The target is the protein GrpE from the Parcubacteria group of bacteria, and the sequence used here may cover just one domain. Its binding site is mostly helical, with a few strand and loop residues, and it mixes hydrophobic side chains with polar and charged ones.

Target sequence: MTDDDKKLKNEAENEDITFETELDSDNAKDPVEMIKTLKEKLKISQKERQEYLEGWQRTKADFVNAKKHEEEERGEFVKFSKRELIKELLPTLDSFHTAFGNKEAWEKVDLNWRMGVQYIYSQLLGALEKHGITLIDPKVGEPFDPAKHASISTVPTANKAEDHTVQAVVQKGYALHGKILEPARVKIYEYRE

The binder is an antibody Fv, with heavy (HC) and light (LC) chains numbered sequentially rather than by an antibody scheme.

Starting design: VH: QVELVQSGAEVKKPGESLKISCKGSGYTFEWYPMGWVRQAPGKGLEWMGIIFPIGSESRYSPSFQGQVTISADKSISTAYLQWSSLKASDTAMYYCAREGYGDRGFTYEYWGQGTLVTVSS VL: DIALTQPASVSGSPGQSITISCTGTSSDVGRYYGVSWYQQHPGKAPKLMIYEDSDRPSGVSNRFSGSKSGNTASLTISGLQAEDEADYYCSSFVYSTLTWVFGGGTKLTVL

Predicted structure:
């Protein structure tokens, strides 16, 4: 019978154990001592089995946790693997903004060419947005946010309520999956009496 | 995530003006052109025109040139369709629609719920 | 000036295949960006089913297929189901005018 391992009750009901008995030869003639010796050996064997099982369960849990951590790290790598390529494209986006902003020169361009350029720009932006790019384009009067904006100059104001608000956006910013790639470059109001 | 929400149904008389709206959310509004499509009762879809919010440039179907004004206010992510003088024949469902991404950039992938305009005396 | 001509109606029984045609008046039809197809159920906004002649957006059943030969585009619906009963429109970007055009629409009845 088992020496009391409740976790192994089905095994305890049906098991026999092989022992090395040569160390017990002098005591083998005493039935009471032989029973004690066999019970002690059975108890040790069951404890060792339980220890291996617990060790295996801990190893399995550790492996599952490590795999989850690796999968999380791989997900972040994929999100940001294109960061440097995207940053190299940002000047190209700025060139489109410059072209559109020069209204006199832009409106002299043939309509078919203007629409074609706008379609190309929209397709490029759509691809970037699909990959997690978002625009940082604060509105005039919006509070300056140093996490998203870079002040390049100040504009004096007599209106205290405008202090440290965006006066103009000089260059739009961009974020990738919410992380800043380029801050928006802005002019801000500065209150002067 | 992309959502186009249009203004509510309108009941008007001939000669009245009207401006209906389409608000885009879940994307960068100014990056995508917005189209307008008419559907008269029991009839098919008719492309009316398109607006590029970045440049504030509109283009119209020849059938609608001079009949309506398409505009946008990118500061509130909203496109507009406007009549200065409605006619009974303007009775229709009006949809806004946004182009898709990349290879779908010349299709209308996202649609508003529609604005029913009824013009009757 | 470009027009897209569709049959006014088509019908089929469940499990059958049907084909809706869309014929343009000019070789400019679908020339640069293909023909697209839209499904519209009564009281609902249109839904993009096919773009660039034959491509399906994510979430559109592979029972819908498109093709184009010359000035004629075709939408084929295989394994016809009751929920396929709707109006279907083809559409094309017209490069020469920088405009879009829709076909007249086809009412599909599932018998």
């Amino acid at each position: 019978m088992t020496d009391d391992d409740k976790k192994l009750k089905n095994e305890a009901e049906n098991e026999d154990i092989t022992f090395e008995t040569e160390l017990d030869s002098d005591n083998a003639k005493d039935p009471v001592e032989m029973i004690k010796t066999l019970k002690e050996k059975l108890k040790i064997s069951q404890k060792e089995r339980q220890e291996y099982l617990e060790g295996w369960q801990r190893t399995k849990a550790d492996f599952v946790n490590a795999k989850k951590h690796e999968e999380e790290e791989r997900g972040e790598f994929v999100k940001f693997s294109k960061r440097e390529l995207i940053k190299e494209l940002l000047p190209t986006l700025d060139s489109f903004h410059t072209a559109f902003g020069n209204k006199e020169a832009w409106e002299k361009v043939d309509l078919n060419w203007r629409m074609g350029v706008q379609y190309i720009y929209s397709q490029l932006l759509g691809a970037l947005e699909k990959h997690g790019i978002t625009l940082i384009d604060p509105k005039v009067g919006e509070p300056f946010d140093p996490a998203k904006h870079a002040s390049i100059s100040t504009v004096p104001t007599a209106n205290k309520a405008e202090d440290h608000t965006v006066q103009a956006v000089v260059q739009k910013g961009y974020a990738l999956h919410g992380k800043i790639l380029e801050p928006a470059r802005v002019k801000i109001y500065e209150y002067r009496e | 995530q992309v959502e186009l929400v249009q203004s509510g149904a309108e009941v008007k008389k001939p000669g009245e003006s009207l401006k209906i709206s389409c608000k885009g959310s879940g994307y960068t509004f100014e990056w995508y052109p917005m189209g307008w499509v008419r559907q008269a009762p029991g009839k098919g879809l008719e492309w009316m025109g398109i607006i590029f919010p970045i440049g504030s440039e509109s283009r119209y179907s020849p059938s609608f040139q001079g009949q309506v004004t398409i505009s946008a206010d990118k500061s509130i992510s909203t496109a507009y369709l406007q009549w200065s003088s409605l006619k009974a024949s303007d009775t229709a469902m009006y949809y806004c629609a946004r182009e898709g991404y990349g290879d779908r950039g010349f299709t209308y992938e996202y649609w508003g719920q529609g604005t029913l305009v009824t013009v009757s005396s | 000036d470009i027009a897209l001509t569709q049959p006014a109606s088509v019908s089929g029984s469940p499990g059958q295949s049907i084909t809706i045609s869309c014929t343009g008046t000019s070789s400019d039809v679908g020339r640069y960006y293909g023909v697209s197809w839209y499904q519209q159920h009564p009281g609902k906004a249109p839904k993009l089913m096919i773009y660039e002649d034959s491509d399906r957006p994510s979430g559109v059943s592979n029972r819908f297929s498109g093709s184009k030969s010359g000035n004629t585009a075709s939408l084929t619906i295989s394994g016809l189901q009751a929920e396929d009963e709707a109006d279907y429109y083809c559409s094309s970007f017209v490069y020469s005018t920088l405009t879009w055009v829709f076909g007249g629409g086809t009412k599909l009845t599932v018998l």

All structures and binding outcomes here are computed predictions, with no affinity measurements behind them. Each step edits the best design so far, called the reference, and is compared with it.

Step 1. Up, down or flat: how does HC G105K affect binding?

Prediction: Up. This CDR-H3 glycine has no stable contact with the target. Lysine reaches target S122 and Q123, lying against both and hydrogen bonding to the serine. That added reach probably outweighs the loss of a hydrogen bond between HC E57 and target Q118. The edit joins the reference.

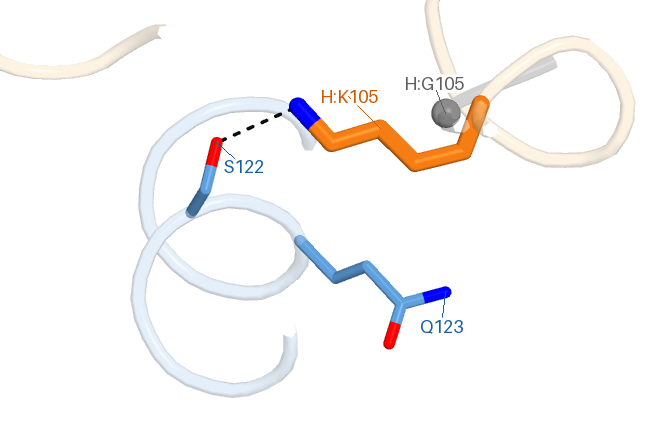
HC G105K beside target S122 and Q123, with the old side chain in gray, the new one in orange and target residues in blue. Only one of the repeated predictions is pictured each time, with dashes for its possible hydrogen bonds; only those that persist from model to model count as bonds in the text.

Step 2. Should we expect HC I54V+E57D to boost binding?

Prediction: Yes, a boost is likely. Both edits shorten CDR-H2 side chains. Valine keeps isoleucine's contacts with target F100 and Y121 and adds Q118. Aspartate preserves the salt bridge to target R114, meets L111 and gains hydrogen bonds to W106 and Q118.

Nearby, HC W31 gains a hydrogen bond to target Y121, and the HC G55 backbone bonds to target Q118. The loop may fit more snugly, though neither edit can be credited alone. Both carry forward.

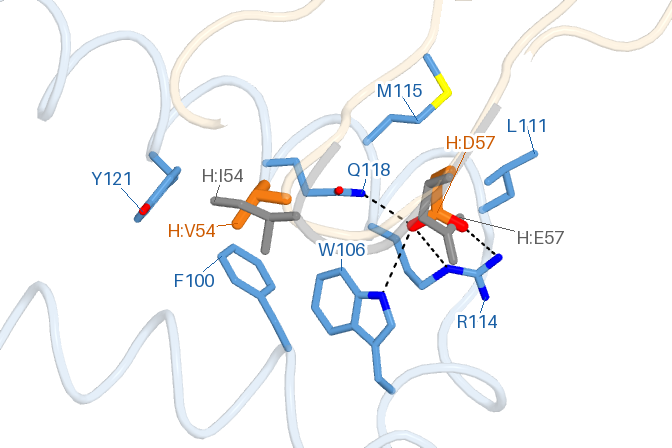
HC I54V+E57D among target F100, W106, R114, Q118 and Y121.

Step 3. HC W31S+P33Q: good idea or bad idea for binding?

Prediction: Bad idea; modelled binding drops. In CDR-H1, HC W31 spreads across target Y121, L125, E129, I133, T134 and L135. Serine reaches only L125, and neighboring HC Y32 loses its hydrogen bond to target E129. Glutamine meets target Y119 more fully than proline does. Losing the broad ring is a plausible cause, but the edits are not tested separately. The reference stands.

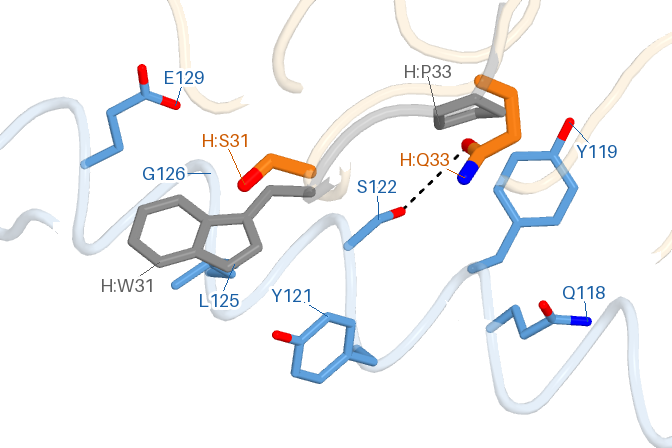
HC W31S+P33Q near target Y119, Y121, L125 and E129.

Step 4. Suppose HC W31V+D57M were present. Would this be a poorer binder?

Prediction: Yes, a poorer one. Valine keeps the backbone hydrogen bond to target S122 but covers only S122 and L125. Methionine rests against target L111, R114 and M115, without aspartate's salt bridge or hydrogen bonds. Either the lost ring surface or the lost polar pairing could account for the decline, and neither edit is kept.

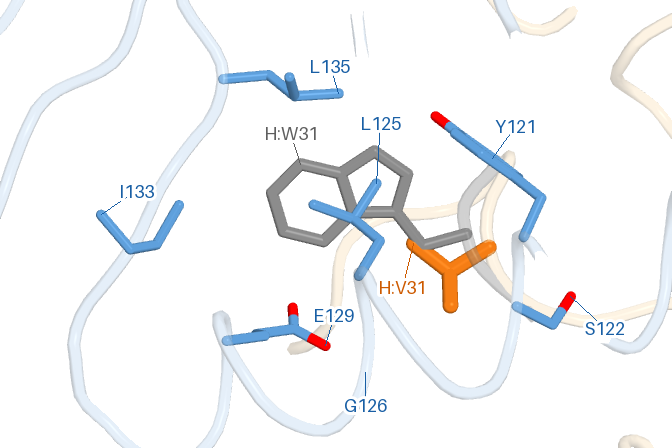
HC W31V with target Y121, S122, L125, E129 and L135.

Step 5. Does HC G55T + LC L98F send binding up, down or nowhere?

Prediction: Up. In CDR-H2, glycine offers only a backbone hydrogen bond to target Q118. Threonine, with its hydroxyl and methyl groups, hydrogen bonds to Q118 and also nestles against it and F100. In CDR-L3, phenylalanine keeps leucine's contact with target M115 and trades N112 for G116 and Y119.

Both changes make chemical sense on this partly aromatic surface, but their shares of the gain are unknown. The pair enters the reference.

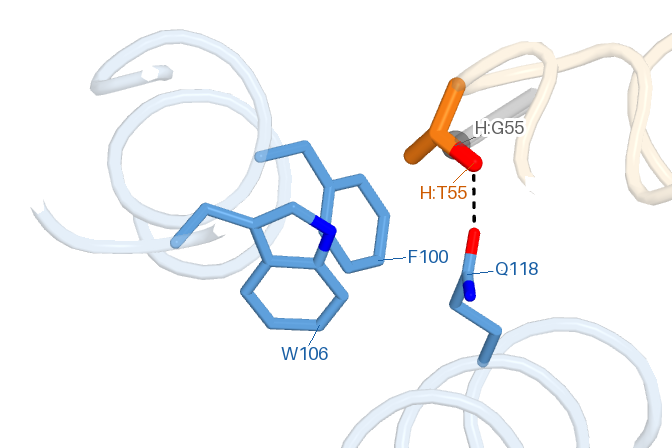
HC G55T beside target F100, W106 and Q118.

Step 6. Is LC F98M likely to boost binding?

Prediction: No, expect no change. Methionine holds on to target M115, gives up G116 and Y119, and picks up N112, much like the original leucine. The ring therefore seems dispensable, which hints, without proving it, that HC G55T matters more in step 5. The reference keeps phenylalanine.

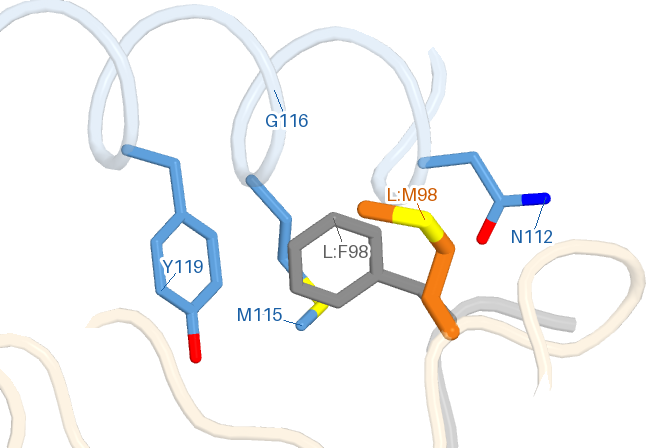
LC F98M with target N112, M115, G116 and Y119.

Step 7. Is HC F52L+Y101E a good or a bad idea for binding?

Prediction: A bad one; expected affinity falls. In CDR-H2, leucine touches the same target residues as phenylalanine: M115, Q118 and Y119. In CDR-H3, tyrosine lies across target G126, A127 and K130, whereas glutamate finds no lasting partner. That loop also loses its backbone hydrogen bonds to target Q123.

The contacts point toward the tyrosine's removal, although leucine may also fill its space less well. Both edits are dropped.

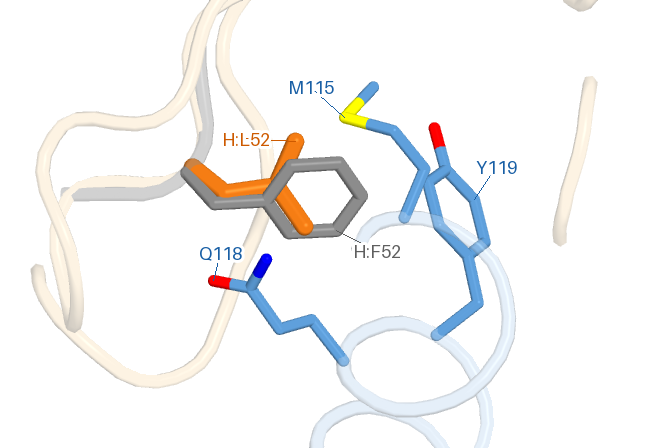
HC F52L facing target M115, Q118 and Y119.

Step 8. Suppose the design carried HC W31D. Would it bind less well?

Prediction: Yes, far less well. Aspartate hydrogen bonds to target Y121 and still touches L125, but tryptophan's contacts with E129, I133, T134, L135 and Y174 disappear. HC T28 also loses its backbone hydrogen bond to target E129. This edit isolates the position, and suggests that a small charged group is a poor substitute for a large ring on this largely hydrophobic patch. Tryptophan stays.

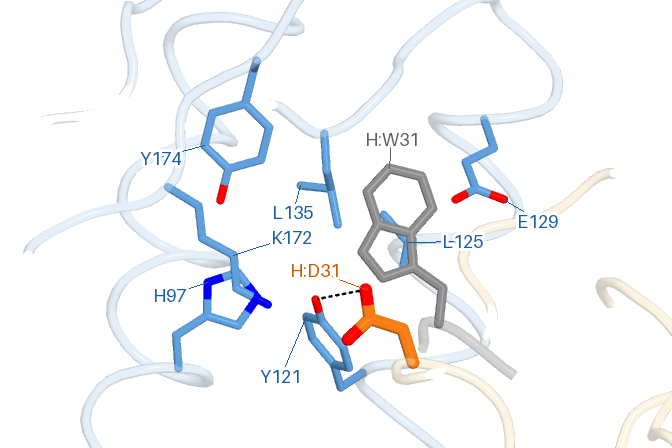
HC W31D amid target Y121, L125, E129, L135 and Y174.

Step 9. Up, down or flat: what does HC F52Q do to binding?

Prediction: Down. Glutamine still meets target M115 and Q118 but loses Y119, and the HC G100 backbone no longer bonds to target Q123. A flexible polar amide probably suits the methionine and tyrosine here less well than a phenyl ring does. The reference is unchanged.

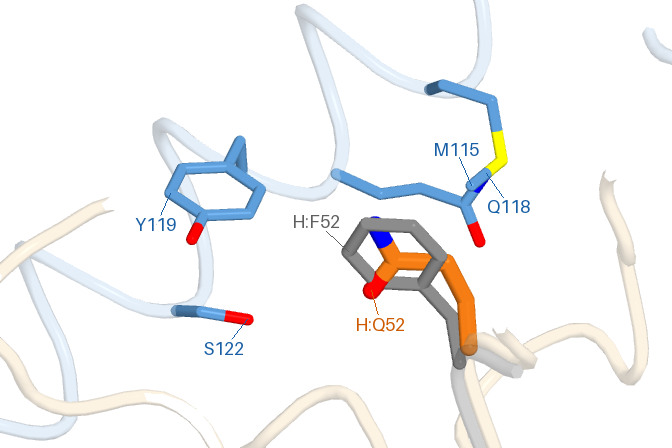
HC F52Q near target M115, Q118, Y119 and S122.

Step 10. Should we expect stronger binding from HC Y32V?

Prediction: No, expect a decline. This CDR-H1 tyrosine leans on target G126 and E129 and hydrogen bonds to the glutamate. Valine, short and without a side-chain donor, merely grazes S122. HC Y101 picks up a hydrogen bond to target E129 but loses contact with A127 and K130, so the rearrangement apparently fails to compensate. The edit is set aside.

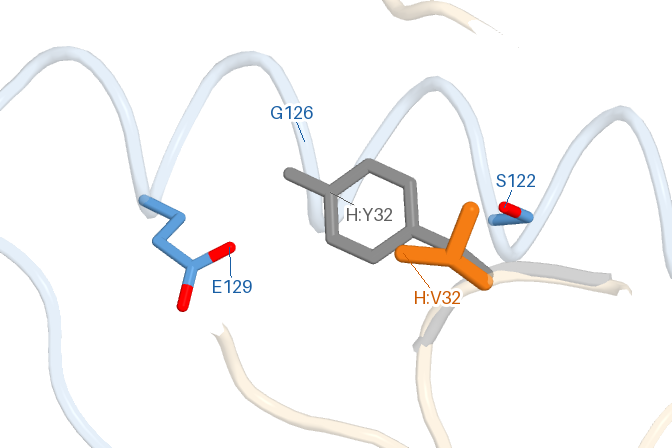
HC Y32V beside target S122, G126 and E129.

Step 11. LC F98W: good idea or bad idea?

Prediction: Neither, really. Modelled binding holds steady. Tryptophan retains phenylalanine's contacts with target M115, G116 and Y119 and adds N112. Touching more of the target brings no evident benefit here, so phenylalanine remains in the reference.

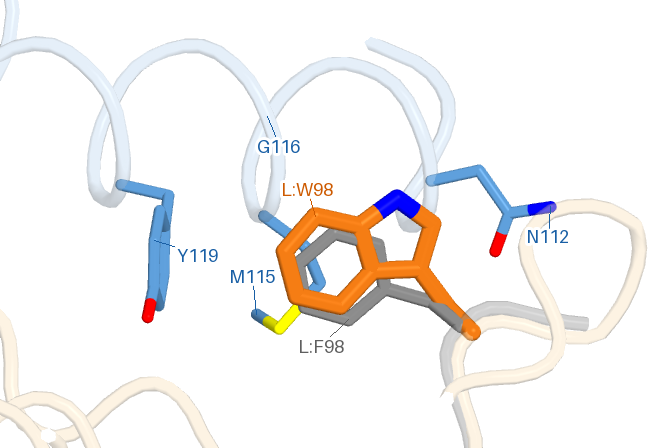
LC F98W with target N112, M115, G116 and Y119.

Step 12. If HC D57E were present, would the binder be poorer?

Prediction: No, about as good as before. Restoring the original glutamate preserves the salt bridge to target R114 and the hydrogen bonds to W106 and Q118. In the loop as it now stands, the carboxylate seems to matter more than the length of the side chain carrying it. The reference retains aspartate.

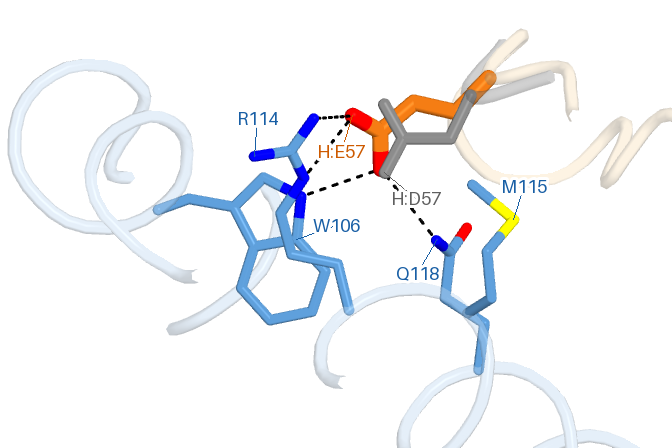
HC D57E among target W106, R114, M115 and Q118.

Step 13. Does binding go up, go down or stay flat with HC W31H?

Prediction: Down, by a lot. Histidine hydrogen bonds to target Y121 and K172 and still lies against Y121, L125 and L135. Its smaller ring, however, misses E129, I133, T134 and Y174, and HC T28 again loses its backbone bond to target E129. As with aspartate, new polar bonds appear unable to replace tryptophan's broad coverage. The edit is discarded.

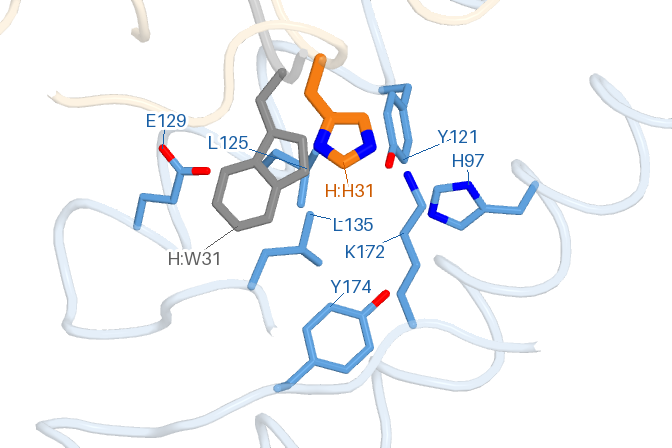
HC W31H with target Y121, L125, L135, K172 and Y174.

Step 14. Can we expect a boost from HC Y32L+T55A?

Prediction: No, expect a steep decline. Leucine settles against target S122, giving up tyrosine's contact with G126 and its hydrogen bond to E129. Alanine only brushes target W106 and Q118, losing threonine's contact with F100 and its hydrogen bond to Q118. Each edit removes both a hydroxyl and some bulk, so both may contribute. The reference stands.

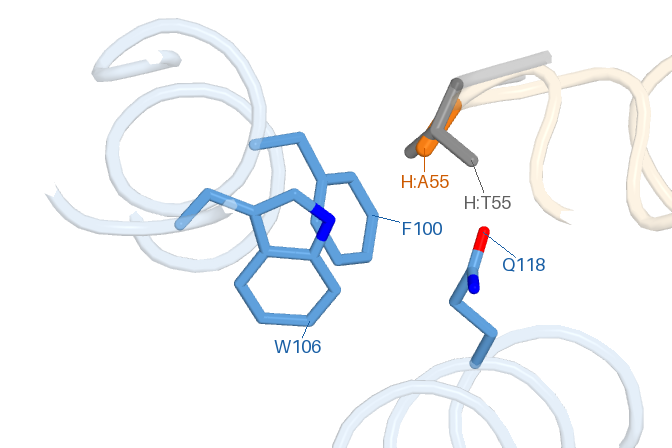
HC T55A near target F100, W106 and Q118.

Step 15. How about LC S96F+F98M: good or bad for binding?

Prediction: Neither; expected affinity stays about level. LC position 96 hydrogen bonds to target N112 through its backbone, which phenylalanine can do as well as serine, and the new ring finds no partner. Methionine behaves as in step 6, keeping target M115 and exchanging G116 and Y119 for N112. Neither edit carries forward.

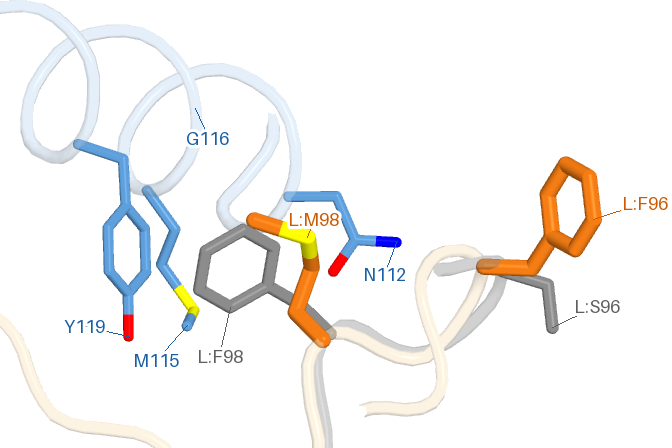
LC S96F+F98M beside target N112, M115, G116 and Y119.

Step 16. Suppose the binder had HC V54W+S58L. Would its binding be poorer?

Prediction: Yes, poorer. Tryptophan keeps valine's contacts with target F100 and Y121, adds Q118 and S122, and hydrogen bonds to Q118. Leucine, like the serine it replaces, scarcely reaches target L111 and M115.

These contacts alone do not explain the decline. Crowding is one possibility, since HC W31 loses touch with target Y121, and HC K105 with target Q123. The pair is dropped.

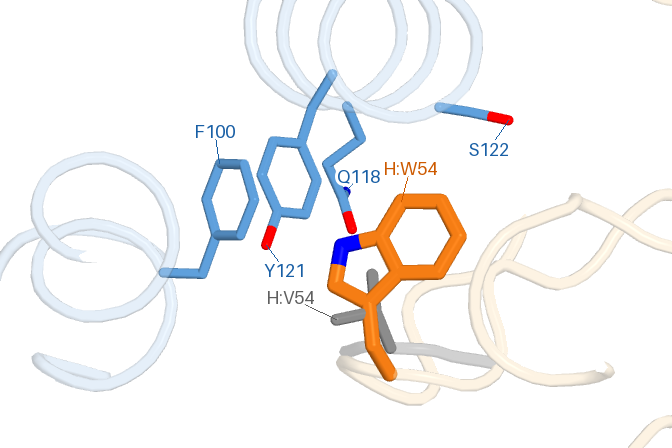
HC V54W among target F100, Q118, Y121 and S122.

Step 17. Up, down or flat: how does HC Y32H affect binding?

Prediction: Flat. Histidine loses tyrosine's packing against target G126 and E129 but preserves the hydrogen bond to E129. The valine and leucine variants both lack that bond and fare worse, which suggests it is this position's main contribution. The reference keeps tyrosine.

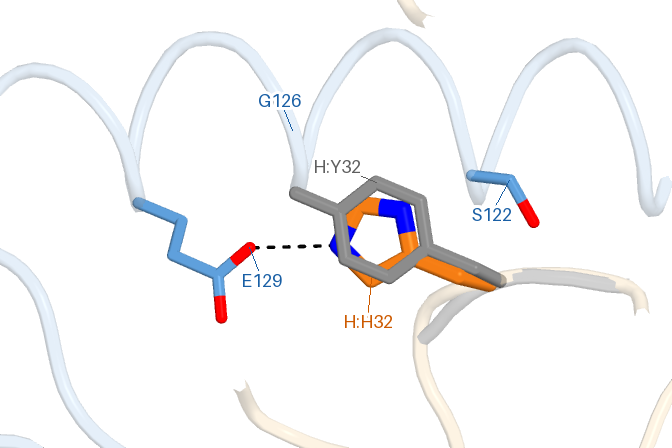
HC Y32H with target S122, G126 and E129.

The best design overall is the reference established in step 5, carrying HC I54V+G55T+E57D+G105K and LC L98F. It is predicted to bind far better than the starting design, and its interface is modelled with confidence.

Final design: VH: QVELVQSGAEVKKPGESLKISCKGSGYTFEWYPMGWVRQAPGKGLEWMGIIFPVTSDSRYSPSFQGQVTISADKSISTAYLQWSSLKASDTAMYYCAREGYGDRKFTYEYWGQGTLVTVSS VL: DIALTQPASVSGSPGQSITISCTGTSSDVGRYYGVSWYQQHPGKAPKLMIYEDSDRPSGVSNRFSGSKSGNTASLTISGLQAEDEADYYCSSFVYSTFTWVFGGGTKLTVL

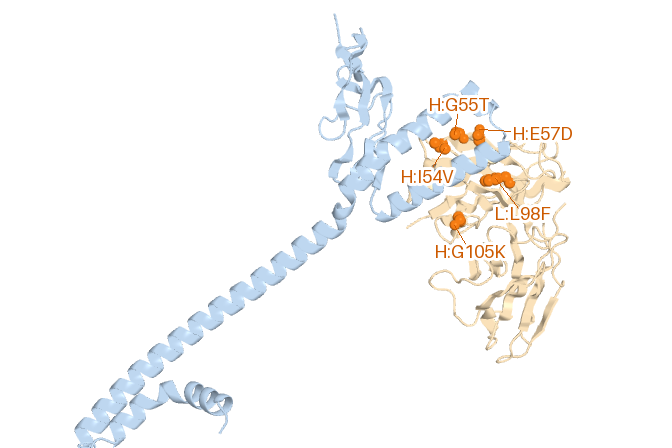
The whole final complex, with the target in pale blue, the binder in pale orange and side chains that differ from the start as orange spheres.

So what does this target want from a binder? Most clearly, the predictions favor tryptophan at HC 31, spanning the target from helical Y121 and L125 to strand residues I133, L135 and Y174. Next door, HC 32 does best with a ring that can hydrogen bond to target E129, either tyrosine or histidine.

In CDR-H2, they favor phenylalanine at HC 52 against target M115 and Y119. Paired edits also support a compact valine at HC 54, threonine at HC 55 beside target F100 and Q118, and an acid at HC 57 facing target R114, where either length serves. In CDR-H3, lysine is preferred to glycine at HC 105, reaching target Q123, and tyrosine looks worth keeping at HC 101. LC 98 is more forgiving, accepting phenylalanine, methionine or tryptophan against target M115.

The predictions argue against shrinking HC 31, even in exchange for new hydrogen bonds, against aliphatic side chains at HC 32, and against glutamine at HC 52. With less certainty, because these edits come in pairs, they also disfavor a bulky ring at HC 54, alanine at HC 55, loss of the acid at HC 57 and glutamate at HC 101.